# Side-chain swaps in a minibinder against a Streptomyces protein

The target is a helicase associated domain-containing protein from Streptomyces, possibly a single domain of it.

Target sequence: MDWQRHYRVLADLVDADGHLPDVAPGVLMDGDDIGKWLQQQKQSDTWTRLLPEQQERLSTLGMQPARPAPAPAVKGGRKTSTAFKRGVQALAQYIDREGHHRVPRGHSEEIAVEGEAAPVAVRLGVFMSNTKARRDKLTHDQRTALTALGIDWA

Starting binder sequence: SANMTPEERREAMEFRARVLERRLRAIRRLLGASSRPFRVMRRLFRDFRRLLRRNRRITPRVFERLDAQSTLIRNIFVRALIRSLDQ

All structures and effects on binding are computed predictions, not measurements.

1. The binder swaps L44F, D47S and L81V are together predicted to be very harmful to binding. F44 reaches more of the target's nonpolar surface, but S47 trades aspartate's hydrogen bonds to the backbone of target D30 and G31 for a bond to target L28. The shorter V81 loses target A148. No single swap can be blamed, and the starting design remains the running best.

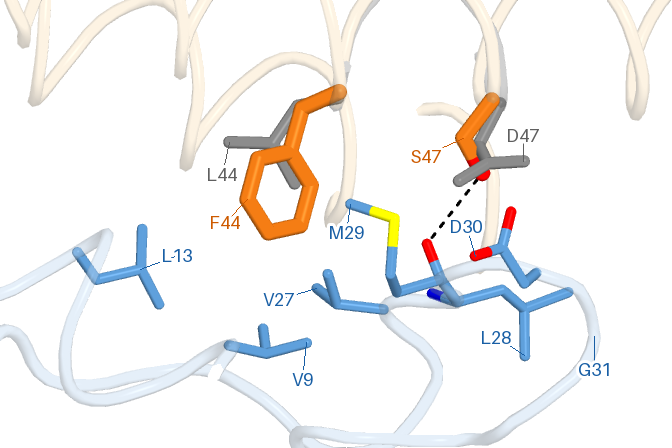
L44F and D47S (old side chains gray, new orange) with target V9, L13 and V27 to G31 (blue). Here and below, any dashes link polar atoms that lie close in one sampled model; only those that persist from model to model count as bonds in the text.

2. If A26V and A68S are made, the binder is expected to bind about equally well. V26 rests against target A148 as alanine does, and binder position 68 still only grazes the target. Neither swap is kept.

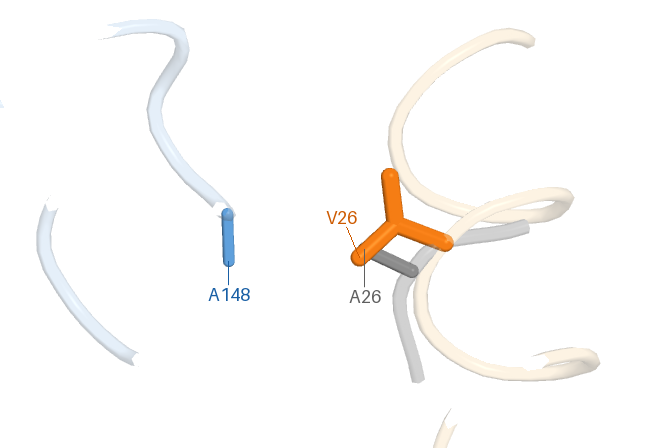
A26V beside target A148.

3. With the running best as the baseline, R16Y and D86M lower predicted affinity. Y16 gives up arginine's hydrogen bond to the backbone of target D96, while the uncharged M86 touches target K85 but cannot keep the salt bridge. Either loss could explain the result, and both swaps are dropped.

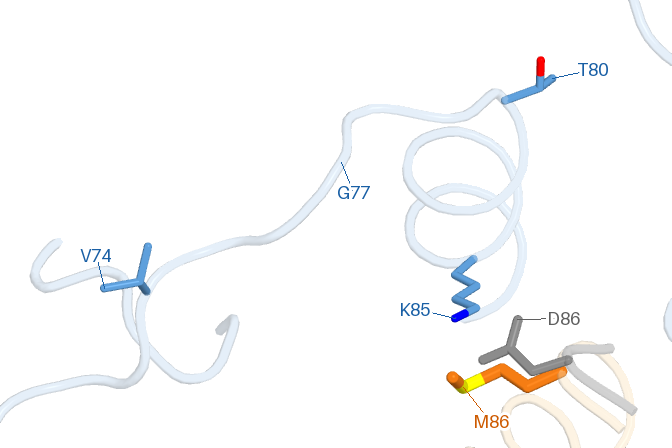
D86M with target T80 and K85.

4. V19M with L82L probably improves binding, according to the prediction. M19 keeps valine's contact with target I95, which binder F15 now also meets. L82 stays against target K85 and adds target V88. Fuller nonpolar packing is the likely benefit, and the pair joins the running best.

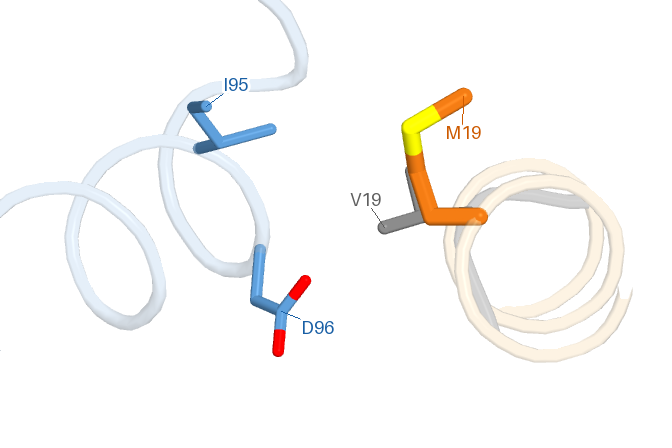
V19M with target I95 and D96.

5. For binding to the target, L30R is predicted to be beneficial. Leucine only brushes target T144, whereas the longer, positive arginine forms a salt bridge with target D141. This charge pairing plausibly puts an underused position to work, and R30 is carried forward.

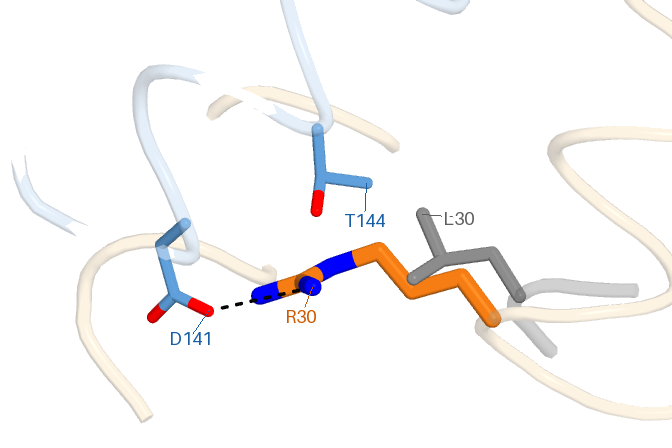
L30R with target D141 and T144.

6. If R22M, D47I and L81V are made, the binder is expected to bind far worse. Unlike aspartate, the I47 side chain cannot hydrogen-bond to the backbone of target D30 and G31, a likely part of the cost. M22 loosens the contact with target G150, while V81 still meets target A145. The running best stands.

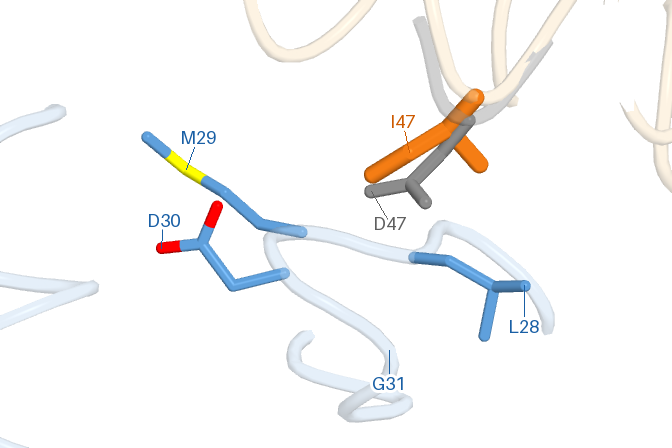
D47I with target L28, M29, D30 and G31.

7. Relative to the running best, A26M lowers computed affinity. M26 still touches target A148, but binder M19, R22 and F77 lose target I95, G150 and A148, respectively. The long side chain seems to crowd its neighbours out of place, so alanine stays.

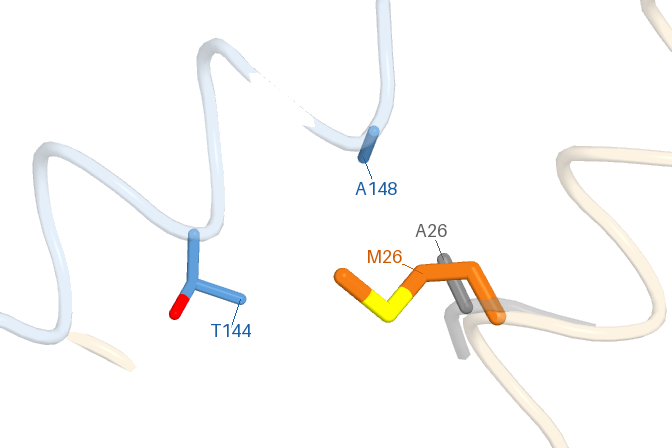
A26M with target T144 and A148.

8. L72A with L82Y probably impairs binding severely, as modelled. A72 is too short to keep leucine's packing against target P21 and V23. Y82 gains hydrogen bonds to target Q89 and the backbone of target K85, but leaves target V88. The new polar contacts apparently cannot repay the lost nonpolar ones, and the pair is discarded.

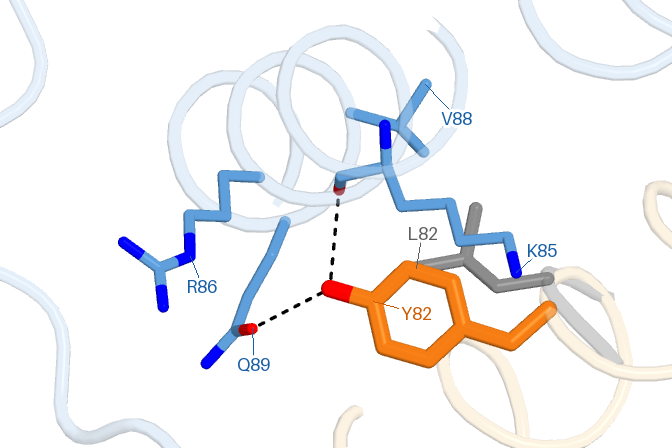
L82Y with target K85, R86, V88 and Q89.

9. A26E is predicted to be harmful to binding. E26 keeps the contact with target A148, but the same neighbouring contacts disappear as in step 7. Since a neutral and a charged side chain act alike, length is a likelier cause than charge. A26 is retained.

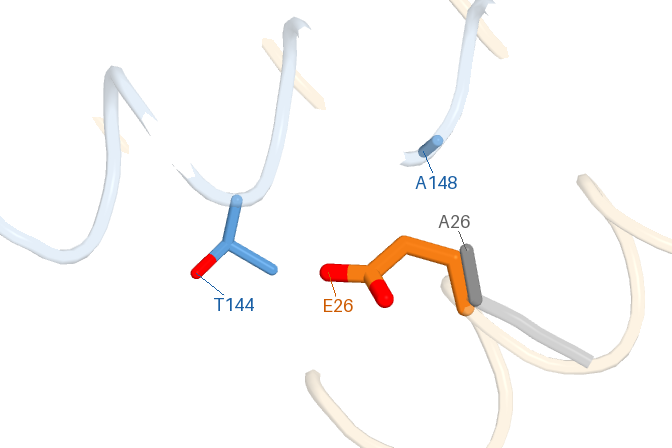
A26E with target T144 and A148.

10. With R36A and N75D, the binder is expected to bind about as well as before. A36 still lies against target D15 and A16, suggesting that arginine's length and charge add little here. Binder position 75 only skims target D17 either way. The running best is unchanged.

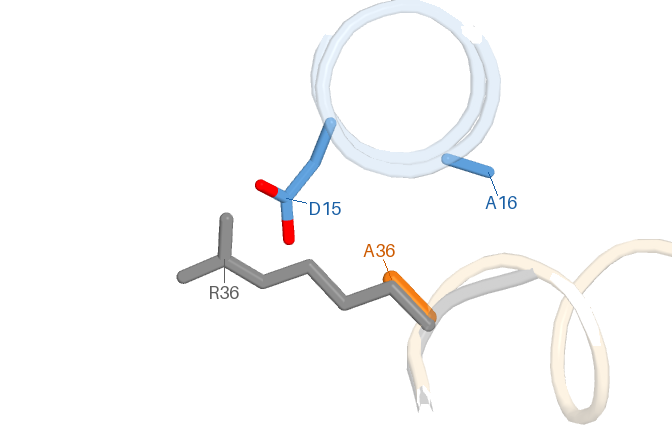
R36A with target D15 and A16.

11. Against the running best, R23F, R30Q and R65M sharply lower predicted affinity. F23 exchanges a salt bridge with target D96 for contact with target L149, Q30 loses the bridge to target D141, and M65 loses a hydrogen bond to the backbone of target G26. The lost charge pairs probably matter, consistent with step 5, and the arginines stay.

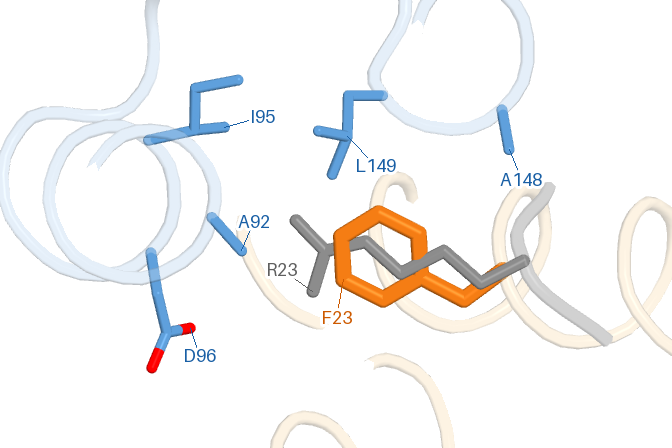
R23F with target A92, I95, D96, A148 and L149.

12. R23M with R83Q probably impairs binding greatly, by the same prediction. M23 cannot form the salt bridge with target D96, and Q83 lets go of the backbone of target A16 and D17. Removing R23 again accompanies a large loss, although neither step isolates it. Both swaps are rejected.

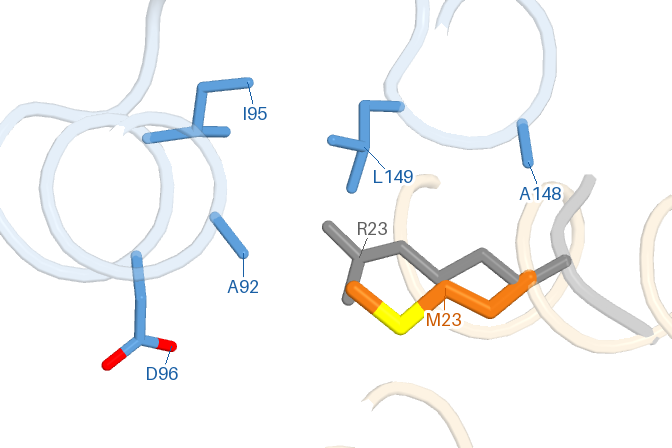
R23M with target A92, I95, D96, A148 and L149.

13. For binding to the target, R74L and Q87D are predicted to be very harmful. L74 remains beside target A92 but loses target Q93 and the salt bridge with target D96, and binder F15 and M19 part from target I95. D87 hardly reaches the target, so R74L is the likelier cause. Neither is kept.

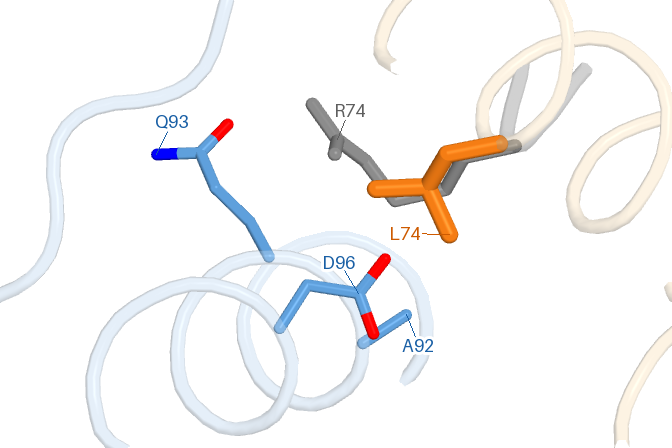
R74L with target A92, Q93 and D96.

14. If L72F, L81F and L85M are made, the binder is expected to bind better. F72 keeps target P21 and V23 and adds target L13 and V27, while F81 extends from target A145 to T144. M85 loses target T80 but gains target Q142. The aromatic rings plausibly cover their patches more fully than leucine, though the credit cannot be divided. All three enter the running best.

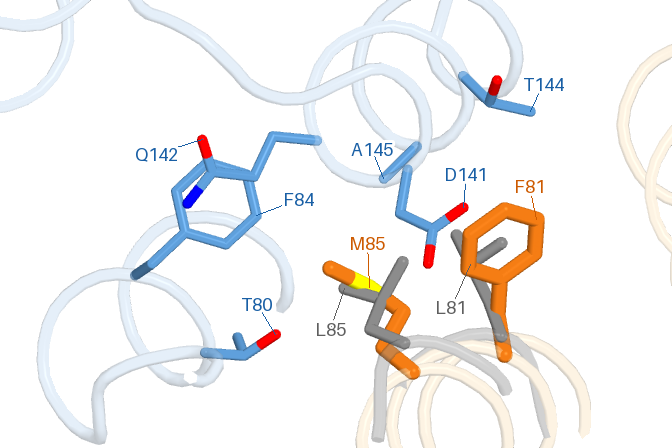
L85M and L81F with target T80, F84, D141, Q142, T144 and A145.

15. S34R keeps predicted affinity at about the level of the running best. Neither serine nor arginine makes a lasting contact with the target from this binder loop, so the added charge appears to have no partner. The swap is not adopted.

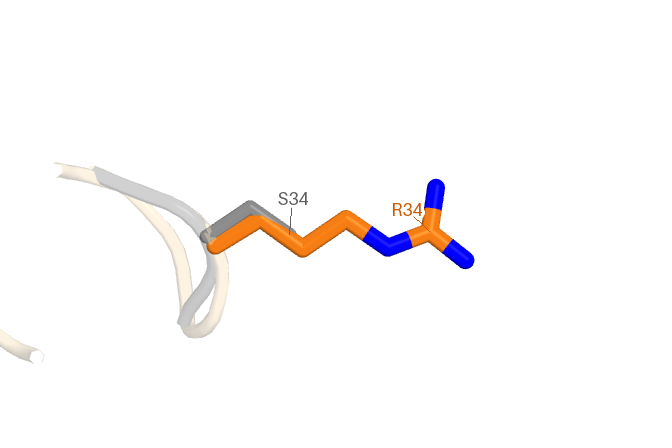
S34R, with no target residue close enough to be drawn.

16. D47H probably impairs binding, as computed. H47 still touches target L28 but loses target M29 and the hydrogen bonds to the backbone of target D30 and G31. This lone swap supports the suspicion from steps 1 and 6 that a compact carboxylate, a good acceptor for backbone NH groups, suits this target loop. D47 stays.

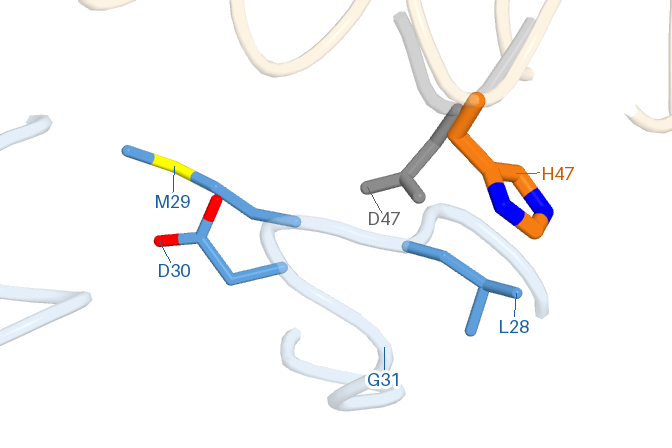
D47H with target L28, M29, D30 and G31.

17. R43N, L44M and Q87Y are together predicted to be harmful to binding. The short, neutral N43 loses arginine's salt bridges with target D12 and D30. M44 preserves contact with target M29 and binder position 87 remains peripheral, so R43N is the likeliest cause. The swaps are dropped.

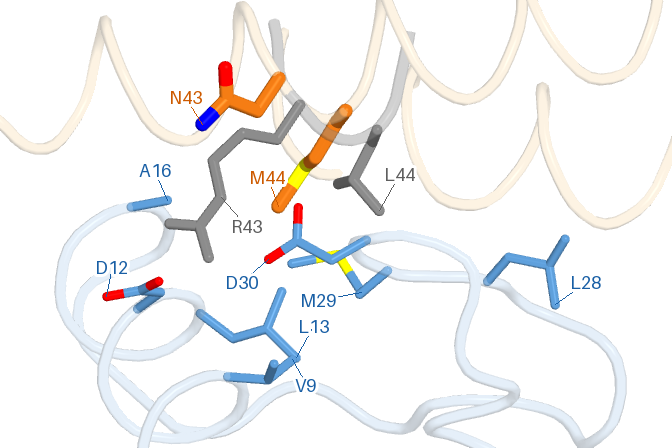
L44M and R43N with target D12, L13, M29 and D30.

The overall best is the design from step 14. It carries V19M, L30R, L72F, L81F, L82L and L85M, and is predicted to bind far better than the starting design, with a confidently modelled interface.

Final binder sequence: SANMTPEERREAMEFRARMLERRLRAIRRRLGASSRPFRVMRRLFRDFRRLLRRNRRITPRVFERLDAQSTFIRNIFVRAFLRSMDQ

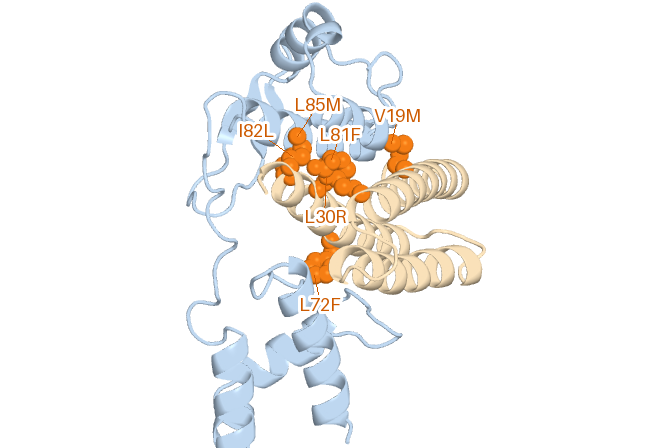
The final complex, with the target pale blue, the binder pale orange and side chains that differ from the start as orange spheres.

The predictions favor a binder that meets the target's acidic residues with arginines: R23 and R74 at target D96, R30 at target D141, and R43 at target D12 and D30. Of these, only R30 is tested alone. They also favor aspartate at binder position 47, facing the backbone of target D30 and G31. Combined swaps give weaker support for keeping binder R16 and R83, which bond to the target backbone, and binder D86, which pairs with target K85.

Among these polar contacts, the predictions favor ample nonpolar side chains, although these are tested only in groups. Binder F72 covers target L13, P21, V23 and V27, and binder F81 and M85 lie near target A145 and F84, respectively. Binder M19 meets target I95, and binder L82 meets target V88.

Binder position 26, facing target A148, is best kept small, and extra charge in a loop away from the target offers no predicted gain. The changes to avoid are replacing D47, stripping the charge from binder positions 23, 30, 43 or 74, placing a long side chain at 26 and, less certainly, shrinking 72 or 81.